The target is a DUF1579 domain-containing protein from Sphingomonas.

Target sequence: MSADDVRDLSGAWHGIFNYPHSAPPTDFEATINDSAGALVGSITEVDPITGETLTATLDGGRTGTRVHFTKYYEADDENFDTVFYEGQVAEDGLEIHGRWNIPGAWSGSFIMIRAKGAEATIEAGIAQTVR

Starting antibody Fv, numbered sequentially along each chain: VH: QVQLVQSGAEVKKPGSSVKVSCKASGYTSYYNAIHWVRQAPGQGLEWIGYIVFYGGYTEYNQKFKDKATITADESTNTAYMELSSLRSEDTAVYYCARLGNNVNYWGQGTLVTVSS VL: DIQMTQSPSTLSASVGDRVTITCSASSSISFLHWYQQKPGKAPKLLIYTVSNLYSGVPARFSGSGSGTEFTLTISSLQPDDFATYYCHQNQETPYTFGQGTKVEVK

Modelled complex:
Amino acid sequence: MSADDVRDLSGAWHGIFNYPHSAPPTDFEATINDSAGALVGSITEVDPITGETLTATLDGGRTGTRVHFTKYYEADDENFDTVFYEGQVAEDGLEIHGRWNIPGAWSGSFIMIRAKGAEATIEAGIAQTVR
Amino acid sequence: QVQLVQSGAEVKKPGSSVKVSCKASGYTSYYNAIHWVRQAPGQGLEWIGYIVFYGGYTEYNQKFKDKATITADESTNTAYMELSSLRSEDTAVYYCARLGNNVNYWGQGTLVTVSS
Amino acid sequence: DIQMTQSPSTLSASVGDRVTITCSASSSISFLHWYQQKPGKAPKLLIYTVSNLYSGVPARFSGSGSGTEFTLTISSLQPDDFATYYCHQNQETPYTFGQGTKVEVK
């Protein structure tokens, strides 16, 4: 099977990103629409300082198992930088592993996971949630 | 808008210590750190370490781990870097910086001169 | 540690010249950035993540590269561009800079 074989990333994902220091990781939820490798979507996470929900959009690309996307926080353009993600999709299509970066500042690791069957939910416009 | 204002130049004798301040005005999110970077006369830039204001998390370049101590006062939004056991080789401009792709600001720099 | 090596160390150029500066990393990285610094001033970010222009940076600046080899290009040097340029990685701690490339008047 070619490395460019379809790894449709559409669906709901649960993720964690790690800091380069000892602080606890941050959990996030992502919803991705993958149209032939063009990625768009949304991310929700909790600001660890204020406890408020943070929302962001994402856009990026997938070529085979390689994935990259950029996260843009919606609420406050002076307090949150754009975050760049680069990763690889696991063979089963249920995990993405890689690194995030805020240019000039710092970088760390991330992982995203989804339940088997979640990959179809967003593309079909179905309200049904699988996990 | 974030601005970083550093304390003034210092002239110190070998063996003493110095504490440089960096006051950040404007909001600083959990993901933001204040980095410290030095530049010796005629030399390039060296990353020293950073501190995250909220929680006080630090990371150091191992080269400076026994030289520099980075702290912060959350109530005044001020980061500090203390340099200990000063030697002439510690003579440099020390910058604090809020780094990022949307917000990238550097303090004006603090010249620390170590001479007998 | 990831060492960053710039070439050349010093470059003499005239207004209008195409200027190319290279940066080599000791291991493969994706998070490579370019800074400009003028005497007595703090550095300013020019290019982030290899090829993206920072807000307010003129379009004559461009970046390229991948893996361990990266290039900053100034398509037509202007008087404001005489400065020292640094590549920087924040892939892994310790974060490191190249040793600098001084672009000076011929």

All structures and binding outcomes described here are computational predictions, and none has been measured.

The first round makes the substitution heavy-chain Y30->M, in CDR-H1, and is predicted to be affinity-neutral. Methionine lies against target I49 just as tyrosine does, which suggests that this hydrophobic contact does not need an aromatic ring. The starting design remains the parent sequence, the best so far and the basis for the next round.

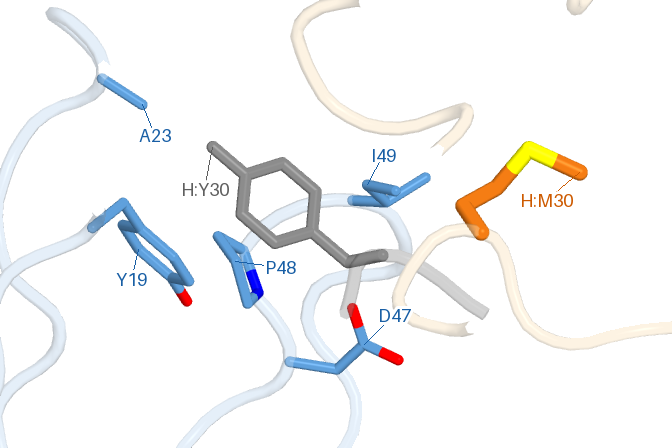
Heavy-chain Y30->M, with the old side chain in gray, the new one in orange and target residues, including D47, P48 and I49, in blue. Only one of the repeated predictions is pictured each time, with dashes for its possible hydrogen bonds; the discussion ignores those that don't recur across predictions.

With heavy-chain G100->R, in CDR-H3, the antibody is expected to bind much like the parent sequence. Glycine only grazes target D81, whereas arginine forms a salt bridge with it and hydrogen-bonds to the backbone of target E78. The charge suits this acidic loop, but the binding pose shifts and the added contacts bring no net benefit, so glycine stays.

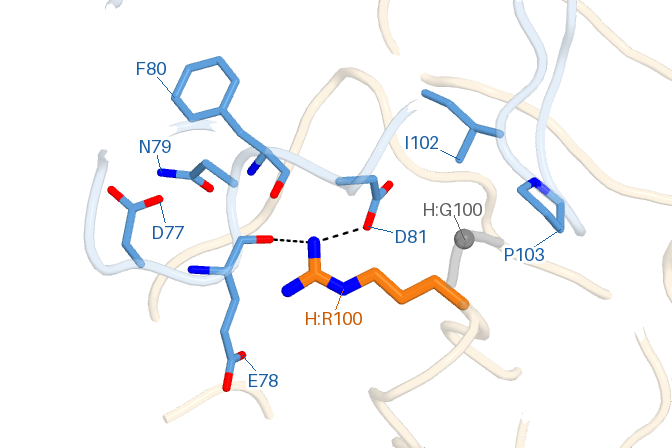
Heavy-chain G100->R beside target residues D77 to D81, I102 and P103.

Heavy-chain V52->P in CDR-H2 and L99->P in CDR-H3 together give a better predicted binder. Position 52 rests on target W106 before and after. At position 99, a marginal contact with target P103 gives way to packing against G104 and A105. The adjacent heavy-chain G100 gains a main-chain hydrogen bond with target P103, and heavy-chain E59 gains a hydrogen bond to target H21. Proline restricts the backbone and may hold these loops in a suitable shape, although neither substitution can be credited alone. Both enter the parent sequence.

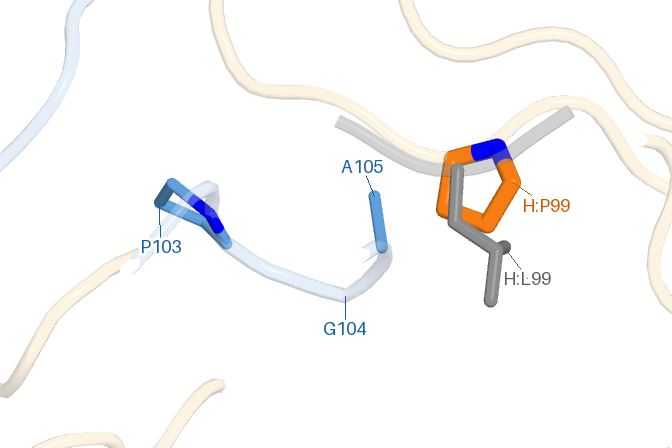
Heavy-chain L99->P with target P103, G104 and A105.

As for heavy-chain P52->L with P99->Y, the antibody ends up binding far worse in the prediction. The new residues still meet target W106 and target G104 and A105, respectively, but nearby contacts suffer: heavy-chain Y27, Y50 and E59 each lose an interaction, with target N79, W106 and H21 in that order. Added bulk, lost rigidity or both may be responsible. The two prolines are retained.

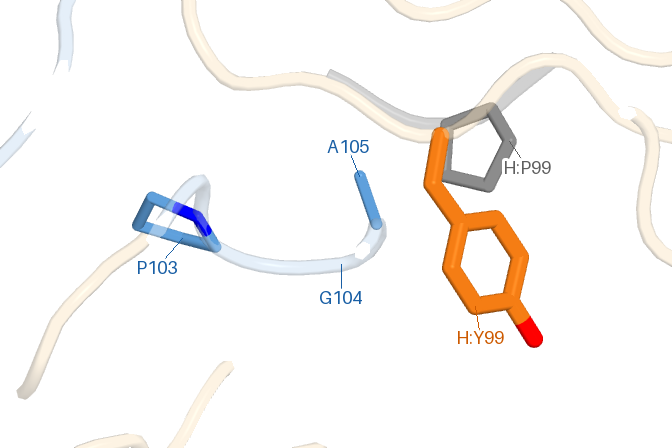
Heavy-chain P99->Y with target P103, G104 and A105.

The mutant combining heavy-chain R98->D in CDR-H3 with light-chain S30->Y in CDR-L1 is computed to be strongly affinity-reducing. Arginine makes a salt bridge with target D81 and a hydrogen bond to the backbone of N79, while aspartate holds no stable contact. The light-chain tyrosine also gives up serine's hydrogen bond to target E86, and the bond between heavy-chain G100 and target P103 disappears. Reversing a charge beside an acidic loop is a plausible cause, but its effect is not isolated. Neither substitution is kept.

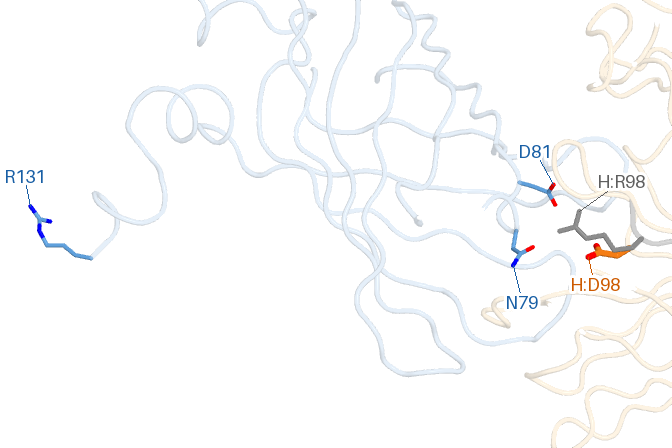
Heavy-chain R98->D with target N79, D81 and R131.

Carrying heavy-chain Y54->V in CDR-H2 and V103->I in CDR-H3, the design is modelled to bind about as tightly as the parent sequence. The short valine loses tyrosine's contact with target I49, position 103 moves from target E78 to N79, and light-chain F31 gains packing against target E86. These changes may offset one another or simply matter little, and the parent sequence stands.

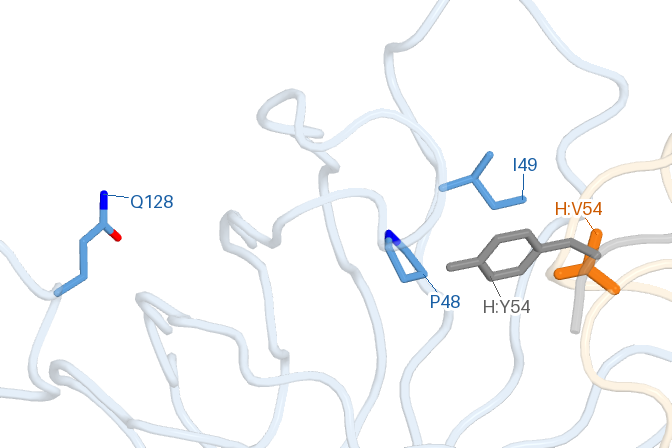
Heavy-chain Y54->V with target P48, I49 and Q128.

Heavy-chain G100->V yields a far worse predicted binder. In the parent sequence, this CDR-H3 glycine hydrogen-bonds to target P103, backbone to backbone. With valine, the antibody cannot be placed reliably on the target, so no new contacts can be read. Since the larger arginine is tolerated in the starting design, size alone is an unlikely explanation. Valine's branching close to the backbone, now next to a proline, may disfavor the required loop shape. Glycine is kept.

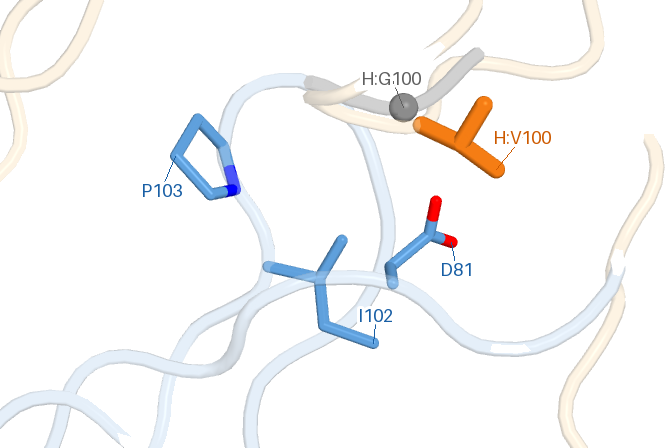
Heavy-chain G100->V with target D81, I102 and P103.

Turning to light-chain N90->S and Q91->Y, both in CDR-L3, predicted binding ends up worse. Asparagine hydrogen-bonds to target N101 and to the backbone of I102 and G104. Serine still bonds to N101 and adds a main-chain bond to target S107, but loses those to I102 and G104. Tyrosine keeps glutamine's main-chain bond to target R99, adds one to S107 and packs against R99. The thinner network at position 90 may outweigh these gains, although heavy-chain E59 also parts from target H21. The pair is discarded.

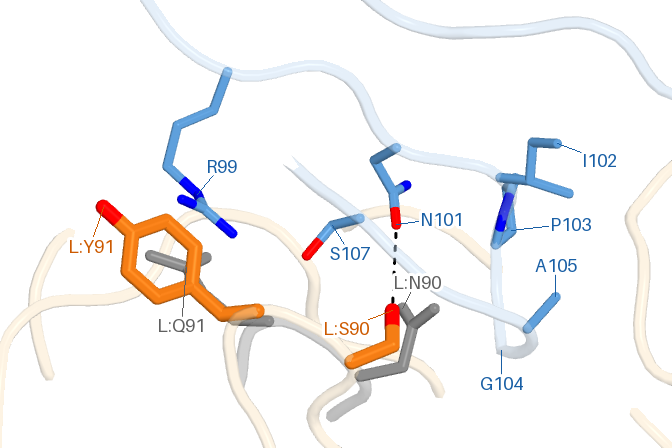
Light-chain N90->S and Q91->Y with target R99, N101 to A105, and S107.

Light-chain S30->N is classed as affinity-neutral by the prediction. Serine's hydrogen bond to target E86 is replaced by packing against the same residue, so that bond appears dispensable for CDR-L1. The parent sequence is unchanged.

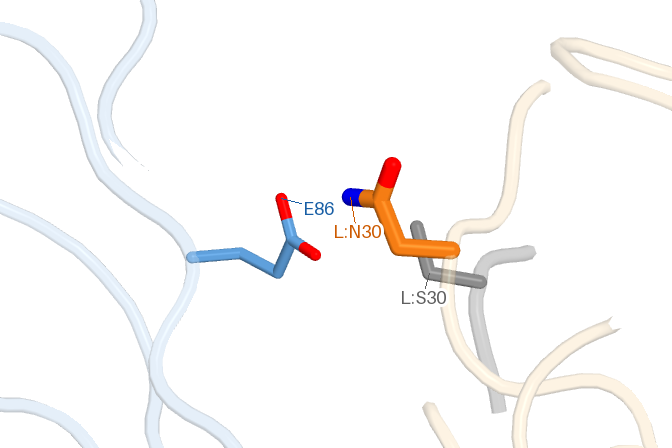
Light-chain S30->N with target E86.

With light-chain S30->D, the antibody is predicted to bind the target more tightly. The local chemistry does not explain this, since aspartate gives up the hydrogen bond to target E86 and sets a like charge against it. The benefit may arise elsewhere: light-chain F31 now lies against target F84 and E86, and heavy-chain A33 against target W106. However, hydrogen bonds are lost from heavy-chain E59 to target H21 and from light-chain H33 to target G104. The substitution is carried forward.

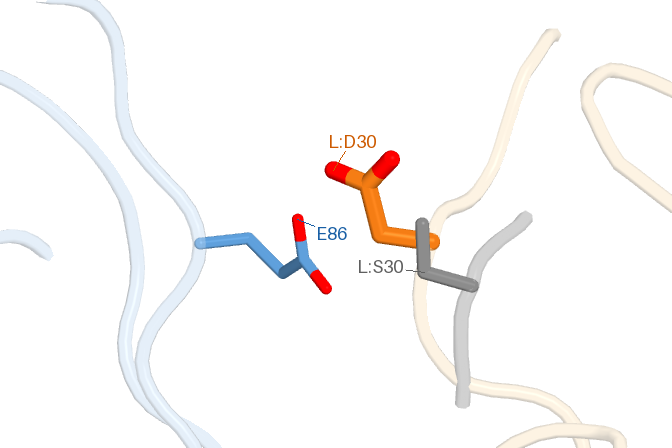
Light-chain S30->D with target E86.

Light-chain Q91->E, in CDR-L3, makes a worse binder in the model. Glutamine packs against target R99 and bonds to it through the main chain. Glutamate could in principle form a salt bridge there, yet it scarcely reaches target R99 or S107. Light-chain F31 also leaves target F84, and a new salt bridge between light-chain D30 and target R66 does not appear to compensate. A poorly paired charge may be costly here, and glutamine stays.

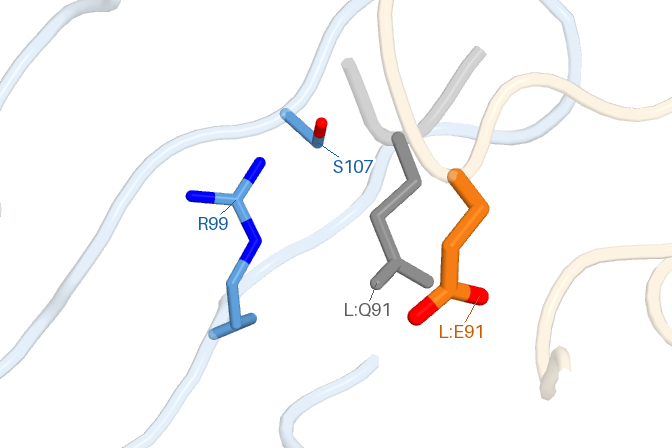
Light-chain Q91->E with target R99 and S107.

As for heavy-chain A33->P, in CDR-H1, the design is expected to bind better. Both residues contact target W106, but proline offers the indole ring more nonpolar surface and may steady the loop. Heavy-chain N32 gains packing against target A105, heavy-chain E59 recovers its hydrogen bond to target H21, and the backbone of heavy-chain N101 bonds to target D81. This proline joins the parent sequence.

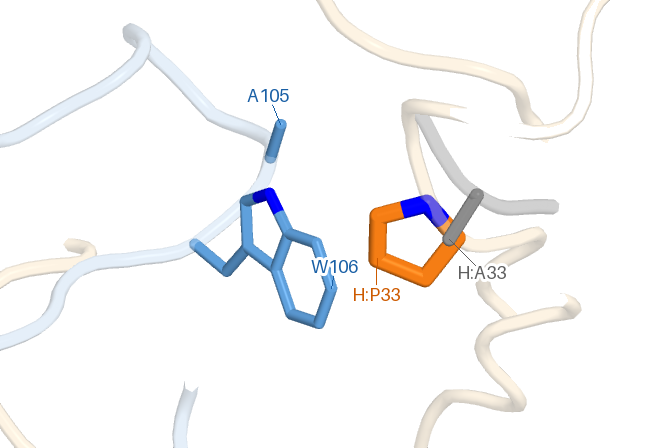
Heavy-chain A33->P with target A105 and W106.

The double substitution of heavy-chain Y31->K in CDR-H1 and G56->P in CDR-H2 is computed to be affinity-neutral. Lysine turns tyrosine's hydrogen bond with target D47 into a salt bridge, stays against F80 and exchanges I49 for N79. Position 56, which only brushes target S22 as glycine, has no lasting contact as proline. Charge pairing may roughly replace the lost ring packing, and neither change is adopted.

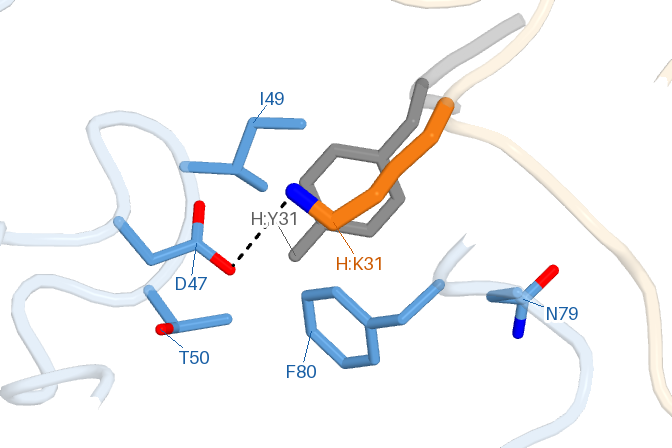
Heavy-chain Y31->K with target D47, I49, T50, N79 and F80.

With heavy-chain Y27->F, modelled binding is much like that of the parent sequence. This CDR-H1 ring only skims the target, near N79 as tyrosine and near E78 as phenylalanine, so its hydroxyl probably contributes little. The substitution is not retained.

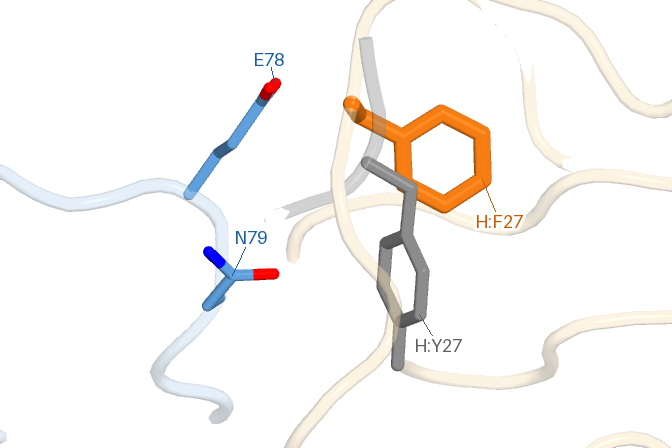
Heavy-chain Y27->F with target E78 and N79.

Heavy-chain N32->R in CDR-H1 and N101->R in CDR-H3 bring no appreciable change in predicted binding. At position 32, a hydrogen bond to target D81 becomes a salt bridge, while position 101 trades a hydrogen bond to target T82 for packing against F84. Heavy-chain R98 meanwhile loses its own salt bridge with target D81, suggesting that one arginine merely takes over from another. Both asparagines remain.

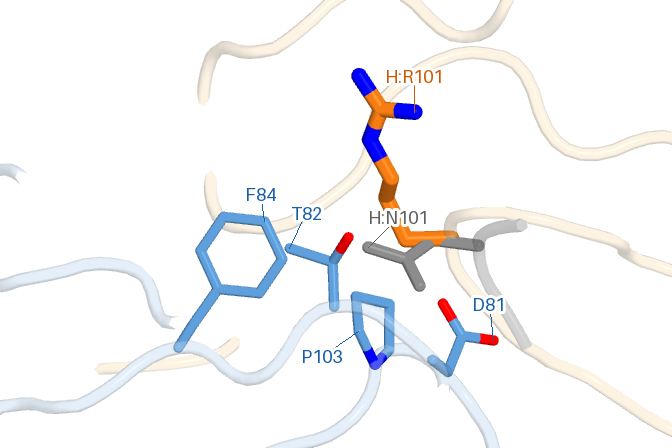
Heavy-chain N101->R with target D81, T82, F84 and P103.

As for heavy-chain S29->F, in CDR-H1, the antibody is predicted to bind about as well as before. Serine touches target N79, whereas the bulky phenylalanine finds no consistent partner. Heavy-chain Y31 picks up contact with target N79, which may cushion the loss, and serine is kept.

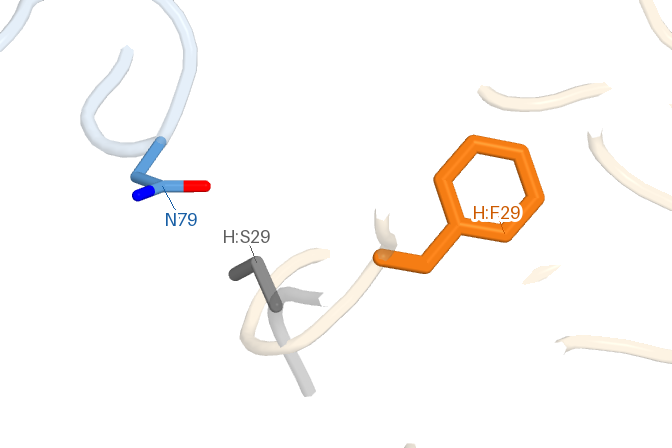
Heavy-chain S29->F with target N79.

The best design overall carries heavy-chain A33->P, V52->P and L99->P with light-chain S30->D. Its interface is modelled with confidence, and it is predicted to bind far better than the starting antibody.

Final sequence: VH: QVQLVQSGAEVKKPGSSVKVSCKASGYTSYYNPIHWVRQAPGQGLEWIGYIPFYGGYTEYNQKFKDKATITADESTNTAYMELSSLRSEDTAVYYCARPGNNVNYWGQGTLVTVSS VL: DIQMTQSPSTLSASVGDRVTITCSASSSIDFLHWYQQKPGKAPKLLIYTVSNLYSGVPARFSGSGSGTEFTLTISSLQPDDFATYYCHQNQETPYTFGQGTKVEVK

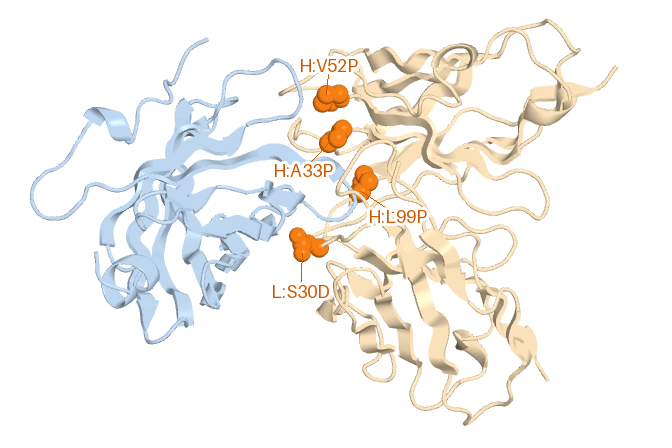
The whole final complex, with the target in pale blue, the antibody in pale orange and the side chains that differ from the start as orange spheres.

The predictions favor a binder that fits closely around the target segment from N101 to S107. Heavy-chain P33, Y50 and P52 and light-chain Y95 supply rings against target W106, while heavy-chain P99 and G100 follow target P103 to A105. Light-chain N90 adds an amide that hydrogen-bonds along this segment, and its neighbor at 91 fares better as glutamine than as glutamate.

The acidic target loop around E78 and D81 is matched by a positive charge at heavy-chain R98 and by asparagines at heavy-chain 32, 101 and 102, with further arginines adding no predicted affinity. Target F84 is met by aromatic light-chain F31 and Y48, and aspartate is favored at light-chain 30 despite nearby target E86. Heavy-chain 27, 29, 30 and 54 tolerate the changes tried. The predictions argue against valine at heavy-chain 100 and glutamate at light-chain 91. On the evidence of paired substitutions only, they also disfavor bulky replacements for the prolines at heavy-chain 52 and 99, an acid at heavy-chain 98 and a shorter side chain at light-chain 90.